# A minibinder for a DUF4911 domain-containing protein from Carboxydocella

Target sequence: MAKRYRGQGGVSTVRPGGHPEEVFLKIKIAPGCIRYLKNILEGYEHLAFMVPLNGREGIVALHTTSSLKNNLIAVLENLPFPVVFLYD

Starting binder sequence: HNPYISLADLKAMFRGYKRQFRRFERILREIDRSGDKSRAMMRFRRQVKAERRVLRRVIRITDRML

Predicted complex (target, then binder):
């Protein structure tokens, strides 16, 4: 609740303990789709940088800037496979 | 270890991230050398610095995973 009130955008994000322009989204996808997502994101220069947090569970962090966060969400919502947004 | 992303994949990601970091550094040097202080260029510069900061974090995390 409090995290939303500083202009962080619509989806709750957890900053990685650093600068306020640093944001990340934690998502769950099918584990077999992790490489697919990696390849898709490489086609979007600088949109996000992926860290695979738990491959067996399909849990991935996507790091981006506050200004690109909404663009990243739009891309994720239009992927050809399901994406679950996780919150901390 | 992540069985759905190989160690080779993670190393390739790490190398790619370091290459992109060097590209951001080059872009910032080129902007600063240009002397262009326009609002549009300064906005672009600020965004590139933000992206570099995010990538620095990701590089540190990825390094620790290797």
């Amino acid at each position: 609740m409090a995290k939303r009130y500083r202009g962080q955008g619509g989806v709750s994000t957890v900053r990685p303990g650093g600068h306020p322009e640093e944001v990340f989204l934690k998502i769950k996808i099918a584990p077999g789709c992790i490489r697919y997502l990696k390849n898709i994101l490489e086609g979007y220069e600088h949109l996000a940088f992926m860290v695979p947090l738990n491959g067996r569970e399909g849990i991935v962090a996507l790091h981006t800037t506050s200004s690109l966060k909404n663009n990243l969400i739009a891309v994720l919502e239009n992927l050809p496979f399901p994406v679950v947004f996780l919150y901390d | 270890h992540n069985p759905y992303i190989s160690l080779a994949d993670l190393k390739a990601m790490f190398r790619g991230y370091k290459r992109q970091f060097r590209r951001f550094e080059r872009i910032l040097r080129e902007i600063d050398r240009s002397g262009d202080k326009s609002r549009a260029m300064m906005r672009f510069r600020r965004q590139v610095k933000a992206e570099r900061r995010v990538l620095r974090r990701v590089i540190r995390i990825t390094d620790r995973m290797l």

All the structures and binding outcomes described here were computed, and none was measured in an experiment.

## The N-terminal loop and the second helix

The first step changed the binder's proline 3 to leucine, and predicted binding was greatly reduced. Pro3, in the N-terminal loop, had only grazed the target's Arg56, yet with leucine the binder had no reliable placement. So faint a contact does not explain the loss; perhaps the rigid proline ring helped shape the loop.

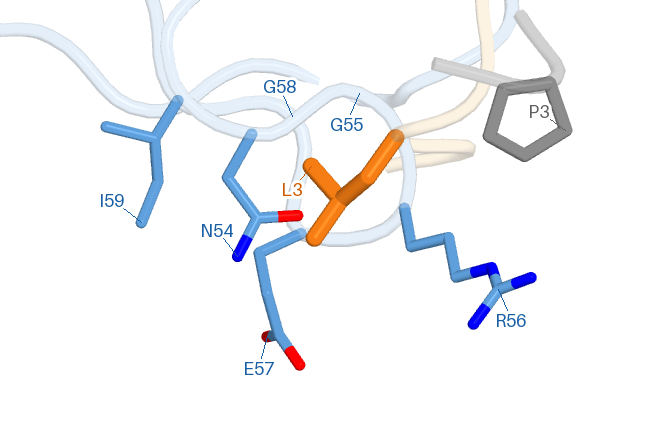
Proline 3 to leucine near the target's Gly55 and Arg56, with the old side chain in gray, the new one in orange and target residues in blue. In every panel, a dashed line is a polar contact in that particular model; the discussion ignores those that don't recur across predictions.

The next step combined tyrosine 4 to lysine, valine 54 to glutamate and arginine 57 to tryptophan, for a large predicted loss. Tyr4 had rested on the target's Pro31, Gly55 and Arg56. In the second helix, Val54 had nestled against the target's Glu22, His63, Thr64 and Thr65, and Arg57 had touched Pro16 and formed a salt bridge with Glu22. No dependable complex emerged. Placing an acid beside Glu22 while removing its positive partner may have hurt, but no edit could be blamed individually.

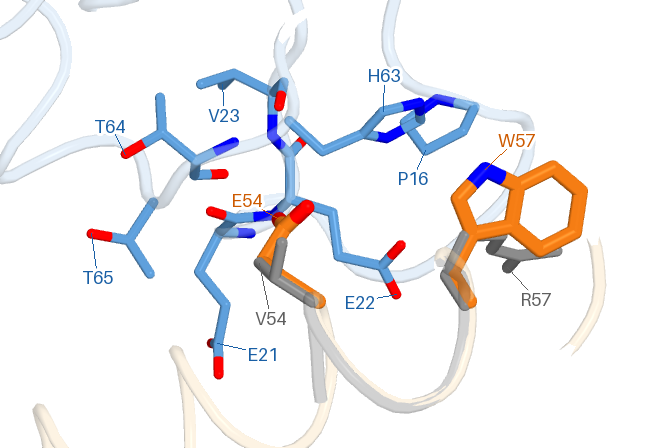
Valine 54 to glutamate and arginine 57 to tryptophan, with the target's Pro16, Glu22, His63 and Thr65.

Changing leucine 55 to arginine also sharply reduced predicted binding. Leu55, in the second helix, had lain against the target's Phe49, and the variant found no convincing position. A long, charged side chain was probably a poor substitute at this oily contact.

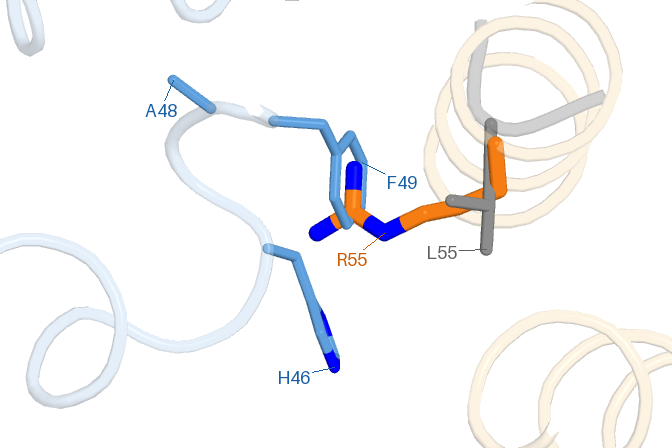
Leucine 55 to arginine beside the target's Phe49.

With leucine 55 to tryptophan, the predicted loss was again large, and the binder's placement uncertain. Tryptophan is hydrophobic but much bulkier, which suggested that size and shape also mattered next to the target's Phe49. The starting design remained the running best.

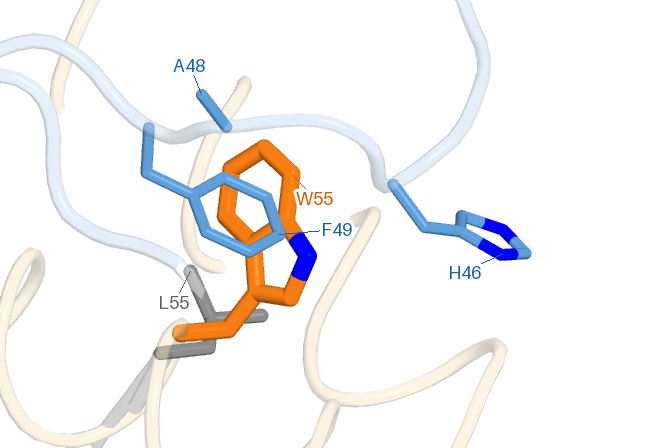
Leucine 55 to tryptophan near the target's His46, Ala48 and Phe49.

## Around the target's Arg35 and its Phe49 strand

Serine 6 to threonine improved predicted binding and became the running best. Both side chains merely brushed the target's Arg35, so the visible changes lay nearby. The binder's Tyr4 gained a hydrogen bond from its backbone to Arg35, and Ile5 traded contact with the target's Pro52 for contact with Arg35. The branched threonine may have settled the loop in a more favorable shape.

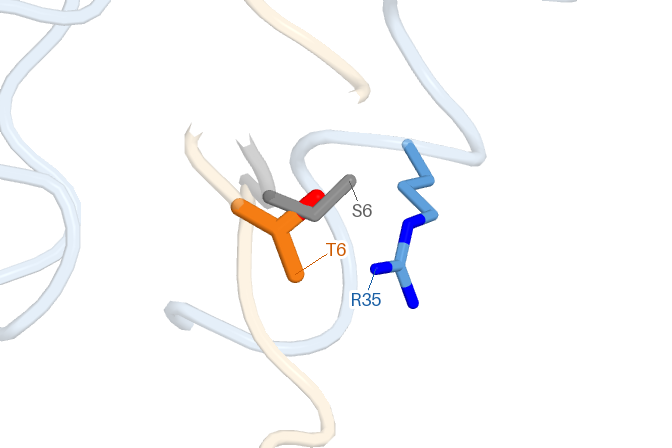
Serine 6 to threonine beside the target's Arg35.

Threonine 62 to isoleucine brought a further predicted gain and was carried forward. Near the end of the second helix, Thr62 had hardly reached the target's Val51, whereas isoleucine packed against it. Replacing a hydroxyl with more hydrocarbon plausibly suited this nonpolar strand residue. The binder's Ile5 also switched back from the target's Arg35 to Pro52.

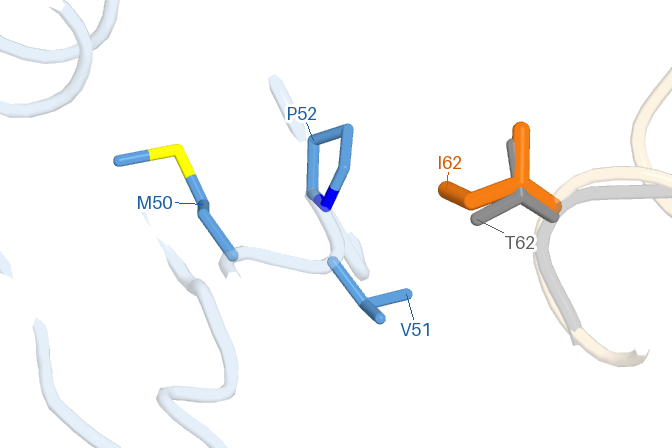
Threonine 62 to isoleucine, with the target's Met50, Val51 and Pro52.

Predicted binding fell steeply when the next step changed tyrosine 17 to lysine. From the first helix, Tyr17 had both leaned on the target's Phe49 and hydrogen-bonded to the backbone of Met50. The lysine variant had no trustworthy binding arrangement, probably because a flexible, charged chain could not replace a ring with a well-placed hydroxyl.

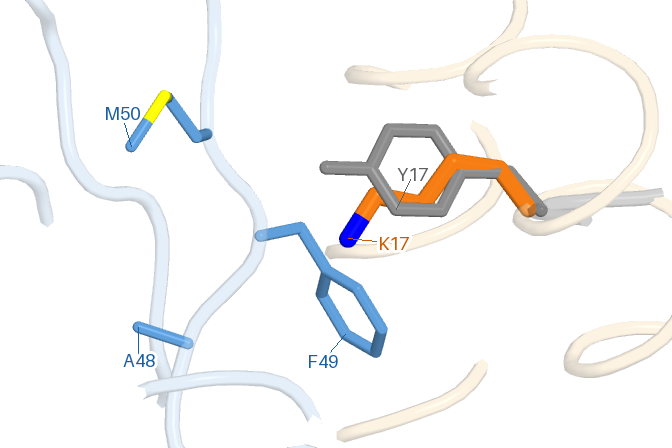
Tyrosine 17 to lysine, with the target's Phe49 and Met50.

## Across the binding face

Tyrosine 4 to valine, glutamine 20 to threonine and arginine 57 to glutamate together gave a large predicted loss. In the running best, Tyr4 covered the target's Pro31 and Gly32, Gln20 hydrogen-bonded to the target's His46, and Arg57 paired with the target's Glu22, though close to the like-charged Arg15. The variant could not be placed with confidence. Reversing the charge opposite Glu22 was one possible cause, and losing the aromatic ring was another.

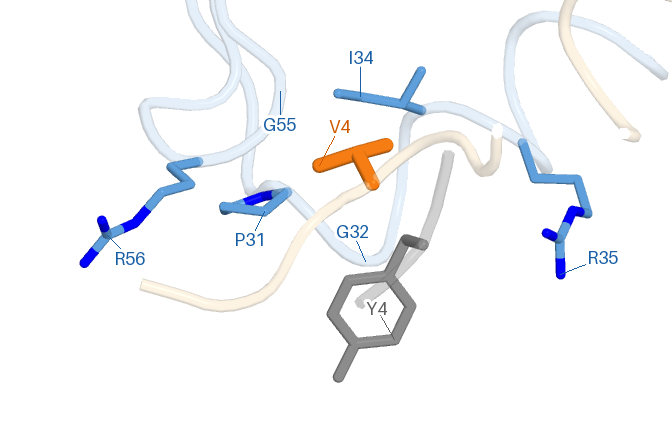
Tyrosine 4 to valine, with the target's Pro31, Gly32, Arg35 and Arg56.

The following step made three edits, leucine 10 to valine, leucine 55 to glutamate and arginine 57 to lysine, and predicted binding was much reduced. Leu10, in the first helix, had sat on the target's Pro52, which a shorter valine might not reach. Lysine kept the positive charge at 57, while glutamate put an acid where leucine had met the target's Phe49. No reliable complex formed, and the earlier results made position 55 a suspect without isolating it.

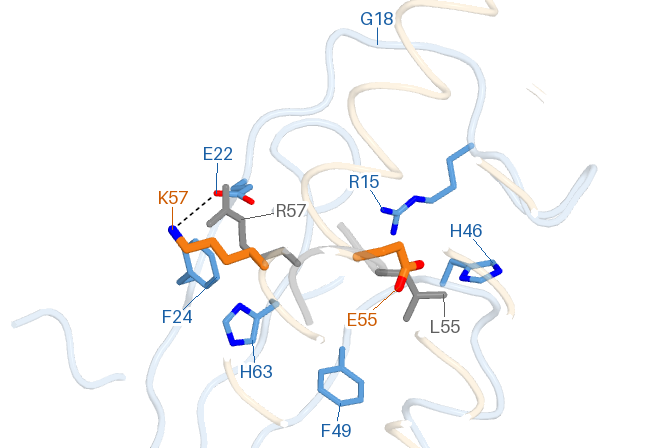
Arginine 57 to lysine and leucine 55 to glutamate, with the target's Arg15, Glu22 and Phe49.

Another large predicted loss came from histidine 1 to tyrosine, aspartate 9 to glutamate and leucine 55 to tyrosine. His1 had only skimmed the target's Arg56, and Asp9 had formed a salt bridge with the target's Arg35, a pairing that glutamate could in principle preserve. The binder's position was again unresolved. A bulky ring at 55 recalled the tryptophan result, though the other edits may have contributed.

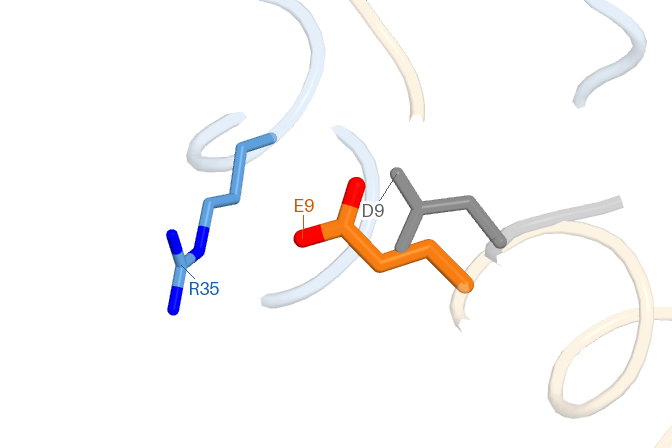
Aspartate 9 to glutamate beside the target's Arg35.

## The N-terminus and the target's His46 loop

Asparagine 2 to proline left predicted binding essentially unchanged and was not kept at this step. Asn2 had touched the target's Gly55; the proline instead hydrogen-bonded through its backbone to the target's Arg35. The binder's Pro3 gained a backbone-to-backbone bond with the target's Gly32, and Tyr4 a hydrogen bond to Arg56. However, Tyr4 left the target's Pro31 and Ile62 left Val51, so the gains and losses may have canceled.

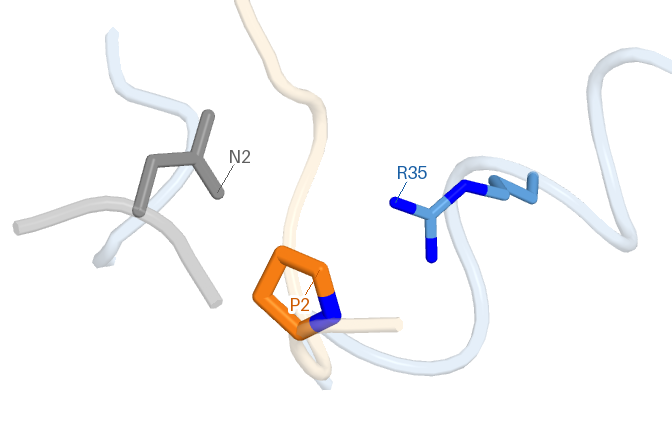
Asparagine 2 to proline near the target's Arg35.

When asparagine 2 to proline was joined by phenylalanine 44 to arginine and glutamate 51 to glutamine, predicted binding improved, and all three entered the running best. The loop rearranged as before, and the binder's Ile62 and Met65 lost contact with the target's Val51 and Pro52, respectively. Position 44 made no lasting target contact as either residue.

In the second helix, Glu51 had rested on the target's Thr65, whereas Gln51 hydrogen-bonded to the backbone of the target's Glu45 and His46 and touched Leu68. An amide can donate hydrogen bonds to backbone carbonyls, which a charged carboxylate cannot. That made glutamine an appealing explanation, but it was never tested alone.

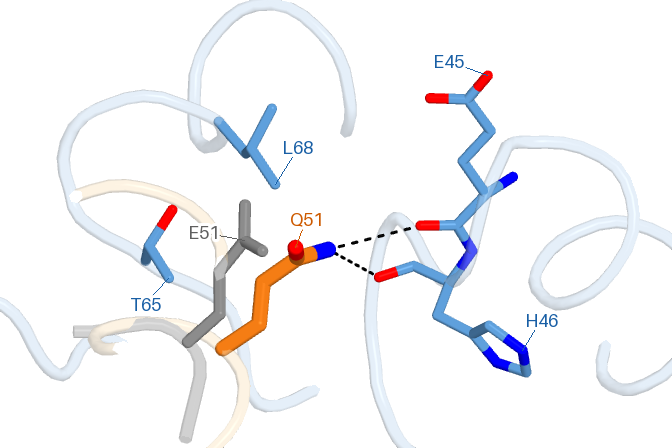
Glutamate 51 to glutamine, with the target's Glu45, His46, Thr65 and Leu68.

Glutamine 20 to glycine made no clear difference to predicted binding, so Gln20 stayed. Its hydrogen bond and packing with the target's His46 disappeared, as did the bond from the binder's Gln51 to the target's Glu45. Meanwhile, the binder's Phe24 met His46 and Val54 met the target's Phe49, possibly compensating.

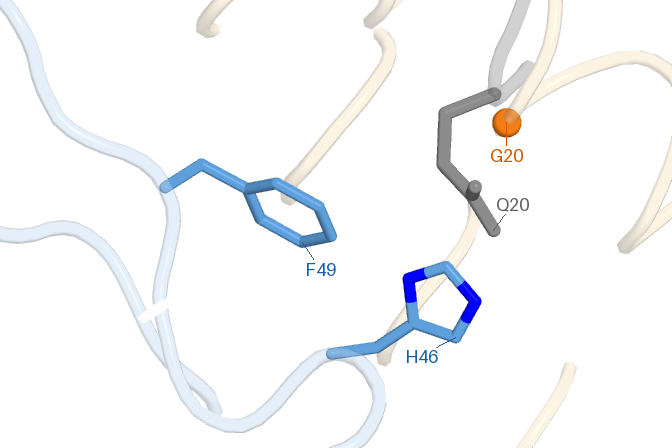
Glutamine 20 to glycine near the target's His46 and Phe49.

## The second helix and the edges of the interface

Valine 58 to isoleucine produced a predicted loss. Val58 had fitted among the target's Phe49, Val51 and His63, and isoleucine kept only the latter two. The binder's Phe24 gained contact with the target's His46, while Gln51 lost its bond to Glu45. Even one extra carbon may have been too much for this site.

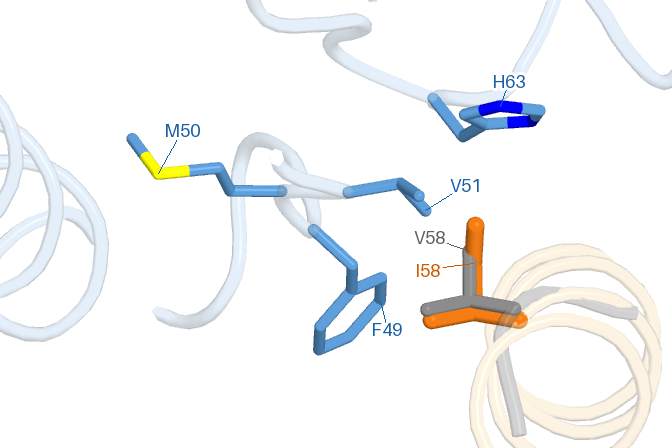
Valine 58 to isoleucine among the target's Phe49, Val51 and His63.

Predicted binding held steady with tyrosine 4 to phenylalanine, which was not adopted. Removing the hydroxyl cost the hydrogen bond to the target's Arg56, but the ring still lay against that residue and the backbone still bonded to the target's Arg35. The hydroxyl therefore seemed dispensable.

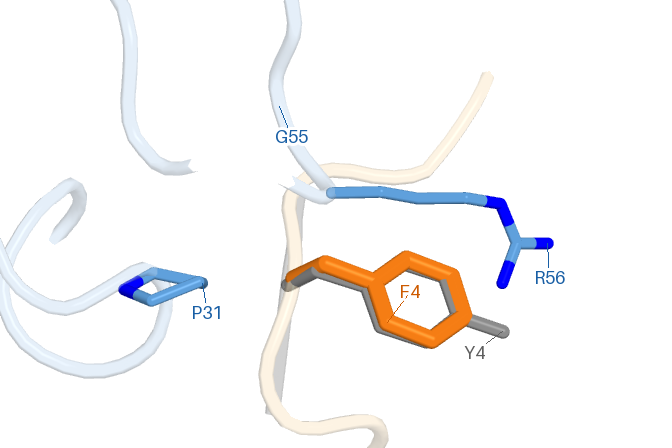
Tyrosine 4 to phenylalanine, with the target's Pro31, Gly55 and Arg56.

Leucine 55 to aspartate greatly reduced predicted binding. With a short acid replacing the leucine that had met the target's Phe49, no credible complex was found. Together with arginine and tryptophan, this pointed to a need for a nonpolar side chain of moderate size.

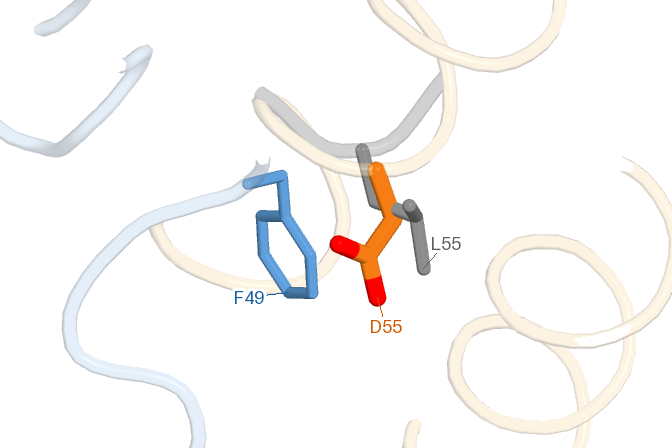
Leucine 55 to aspartate beside the target's Phe49.

Glutamine 47 to tyrosine left predicted binding about the same, and the running best stood. Gln47, in the second helix, had scarcely touched the target's Leu68, and tyrosine packed onto it. But the binder's Gln51 lost both its Leu68 contact and its bond to the target's Glu45, so the ring apparently exchanged contacts rather than adding to them.

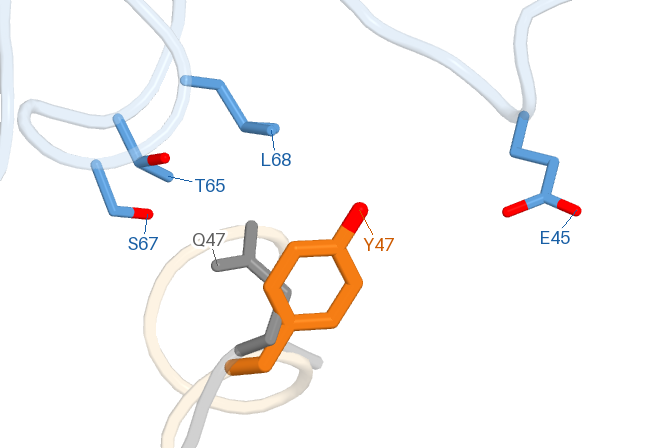
Glutamine 47 to tyrosine, with the target's Glu45, Thr65 and Leu68.

With proline 2 to valine, predicted binding was unchanged, and proline was retained. Both residues bonded to the target's Arg35 through their backbone, which probably explained why the side chain mattered little.

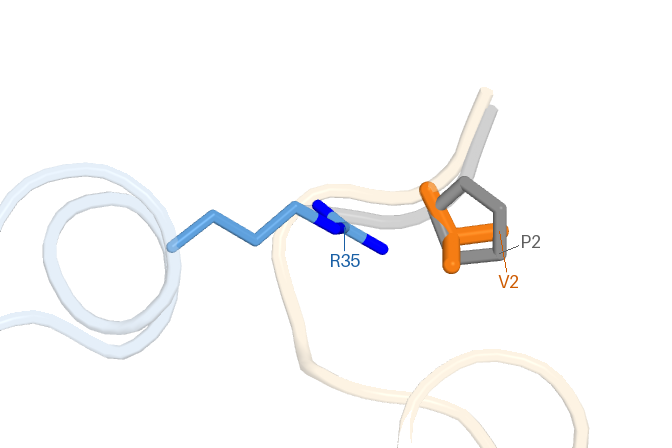
Proline 2 to valine near the target's Arg35.

## The interface as a whole

The best design carried asparagine 2 to proline, serine 6 to threonine, phenylalanine 44 to arginine, glutamate 51 to glutamine and threonine 62 to isoleucine. Its predicted binding was greatly improved over the start, and its interface was modelled with confidence.

Final binder sequence: HPPYITLADLKAMFRGYKRQFRRFERILREIDRSGDKSRAMMRRRRQVKAQRRVLRRVIRIIDRML

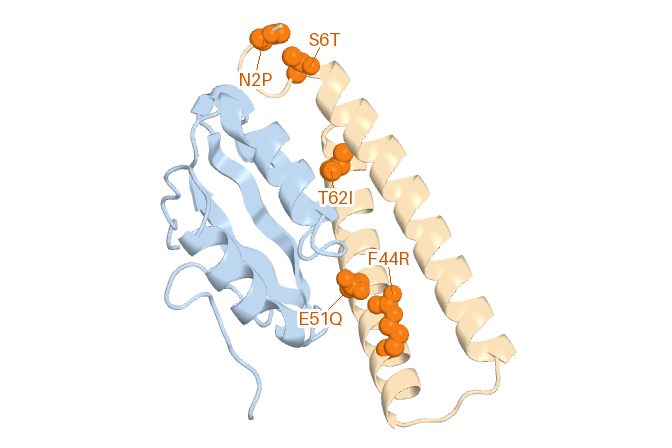
The whole final complex, with the target in pale blue, the binder in pale orange and side chains that differ from the start as orange spheres.

The predictions favored a closely fitted nonpolar core over the target's strand from Phe49 to Pro52. The binder's Tyr17 supplied a ring and a hydrogen bond, Leu55 a medium-sized aliphatic side chain, and Val58 a small branched one. Ile5, Leu10, Met13, Phe24, Ile61 and Met65 completed that surface, though none was tested alone. Isoleucine was preferred at 62, even though its contact did not persist.

Around the core, the predictions favored Pro3 and Thr6 in the binder's loop and accepted either tyrosine or phenylalanine at 4. The best design also placed an acid at 9 opposite the target's Arg35, a positive charge at 57 opposite Glu22, and an amide at 51 beside the His46 loop, although their separate contributions remained unknown. Binder positions 2, 20 and 47 tolerated the single edits tried. The changes to avoid, according to the predictions, were charge or a bulky ring at 55, lysine at 17, leucine at 3 and extra bulk at 58.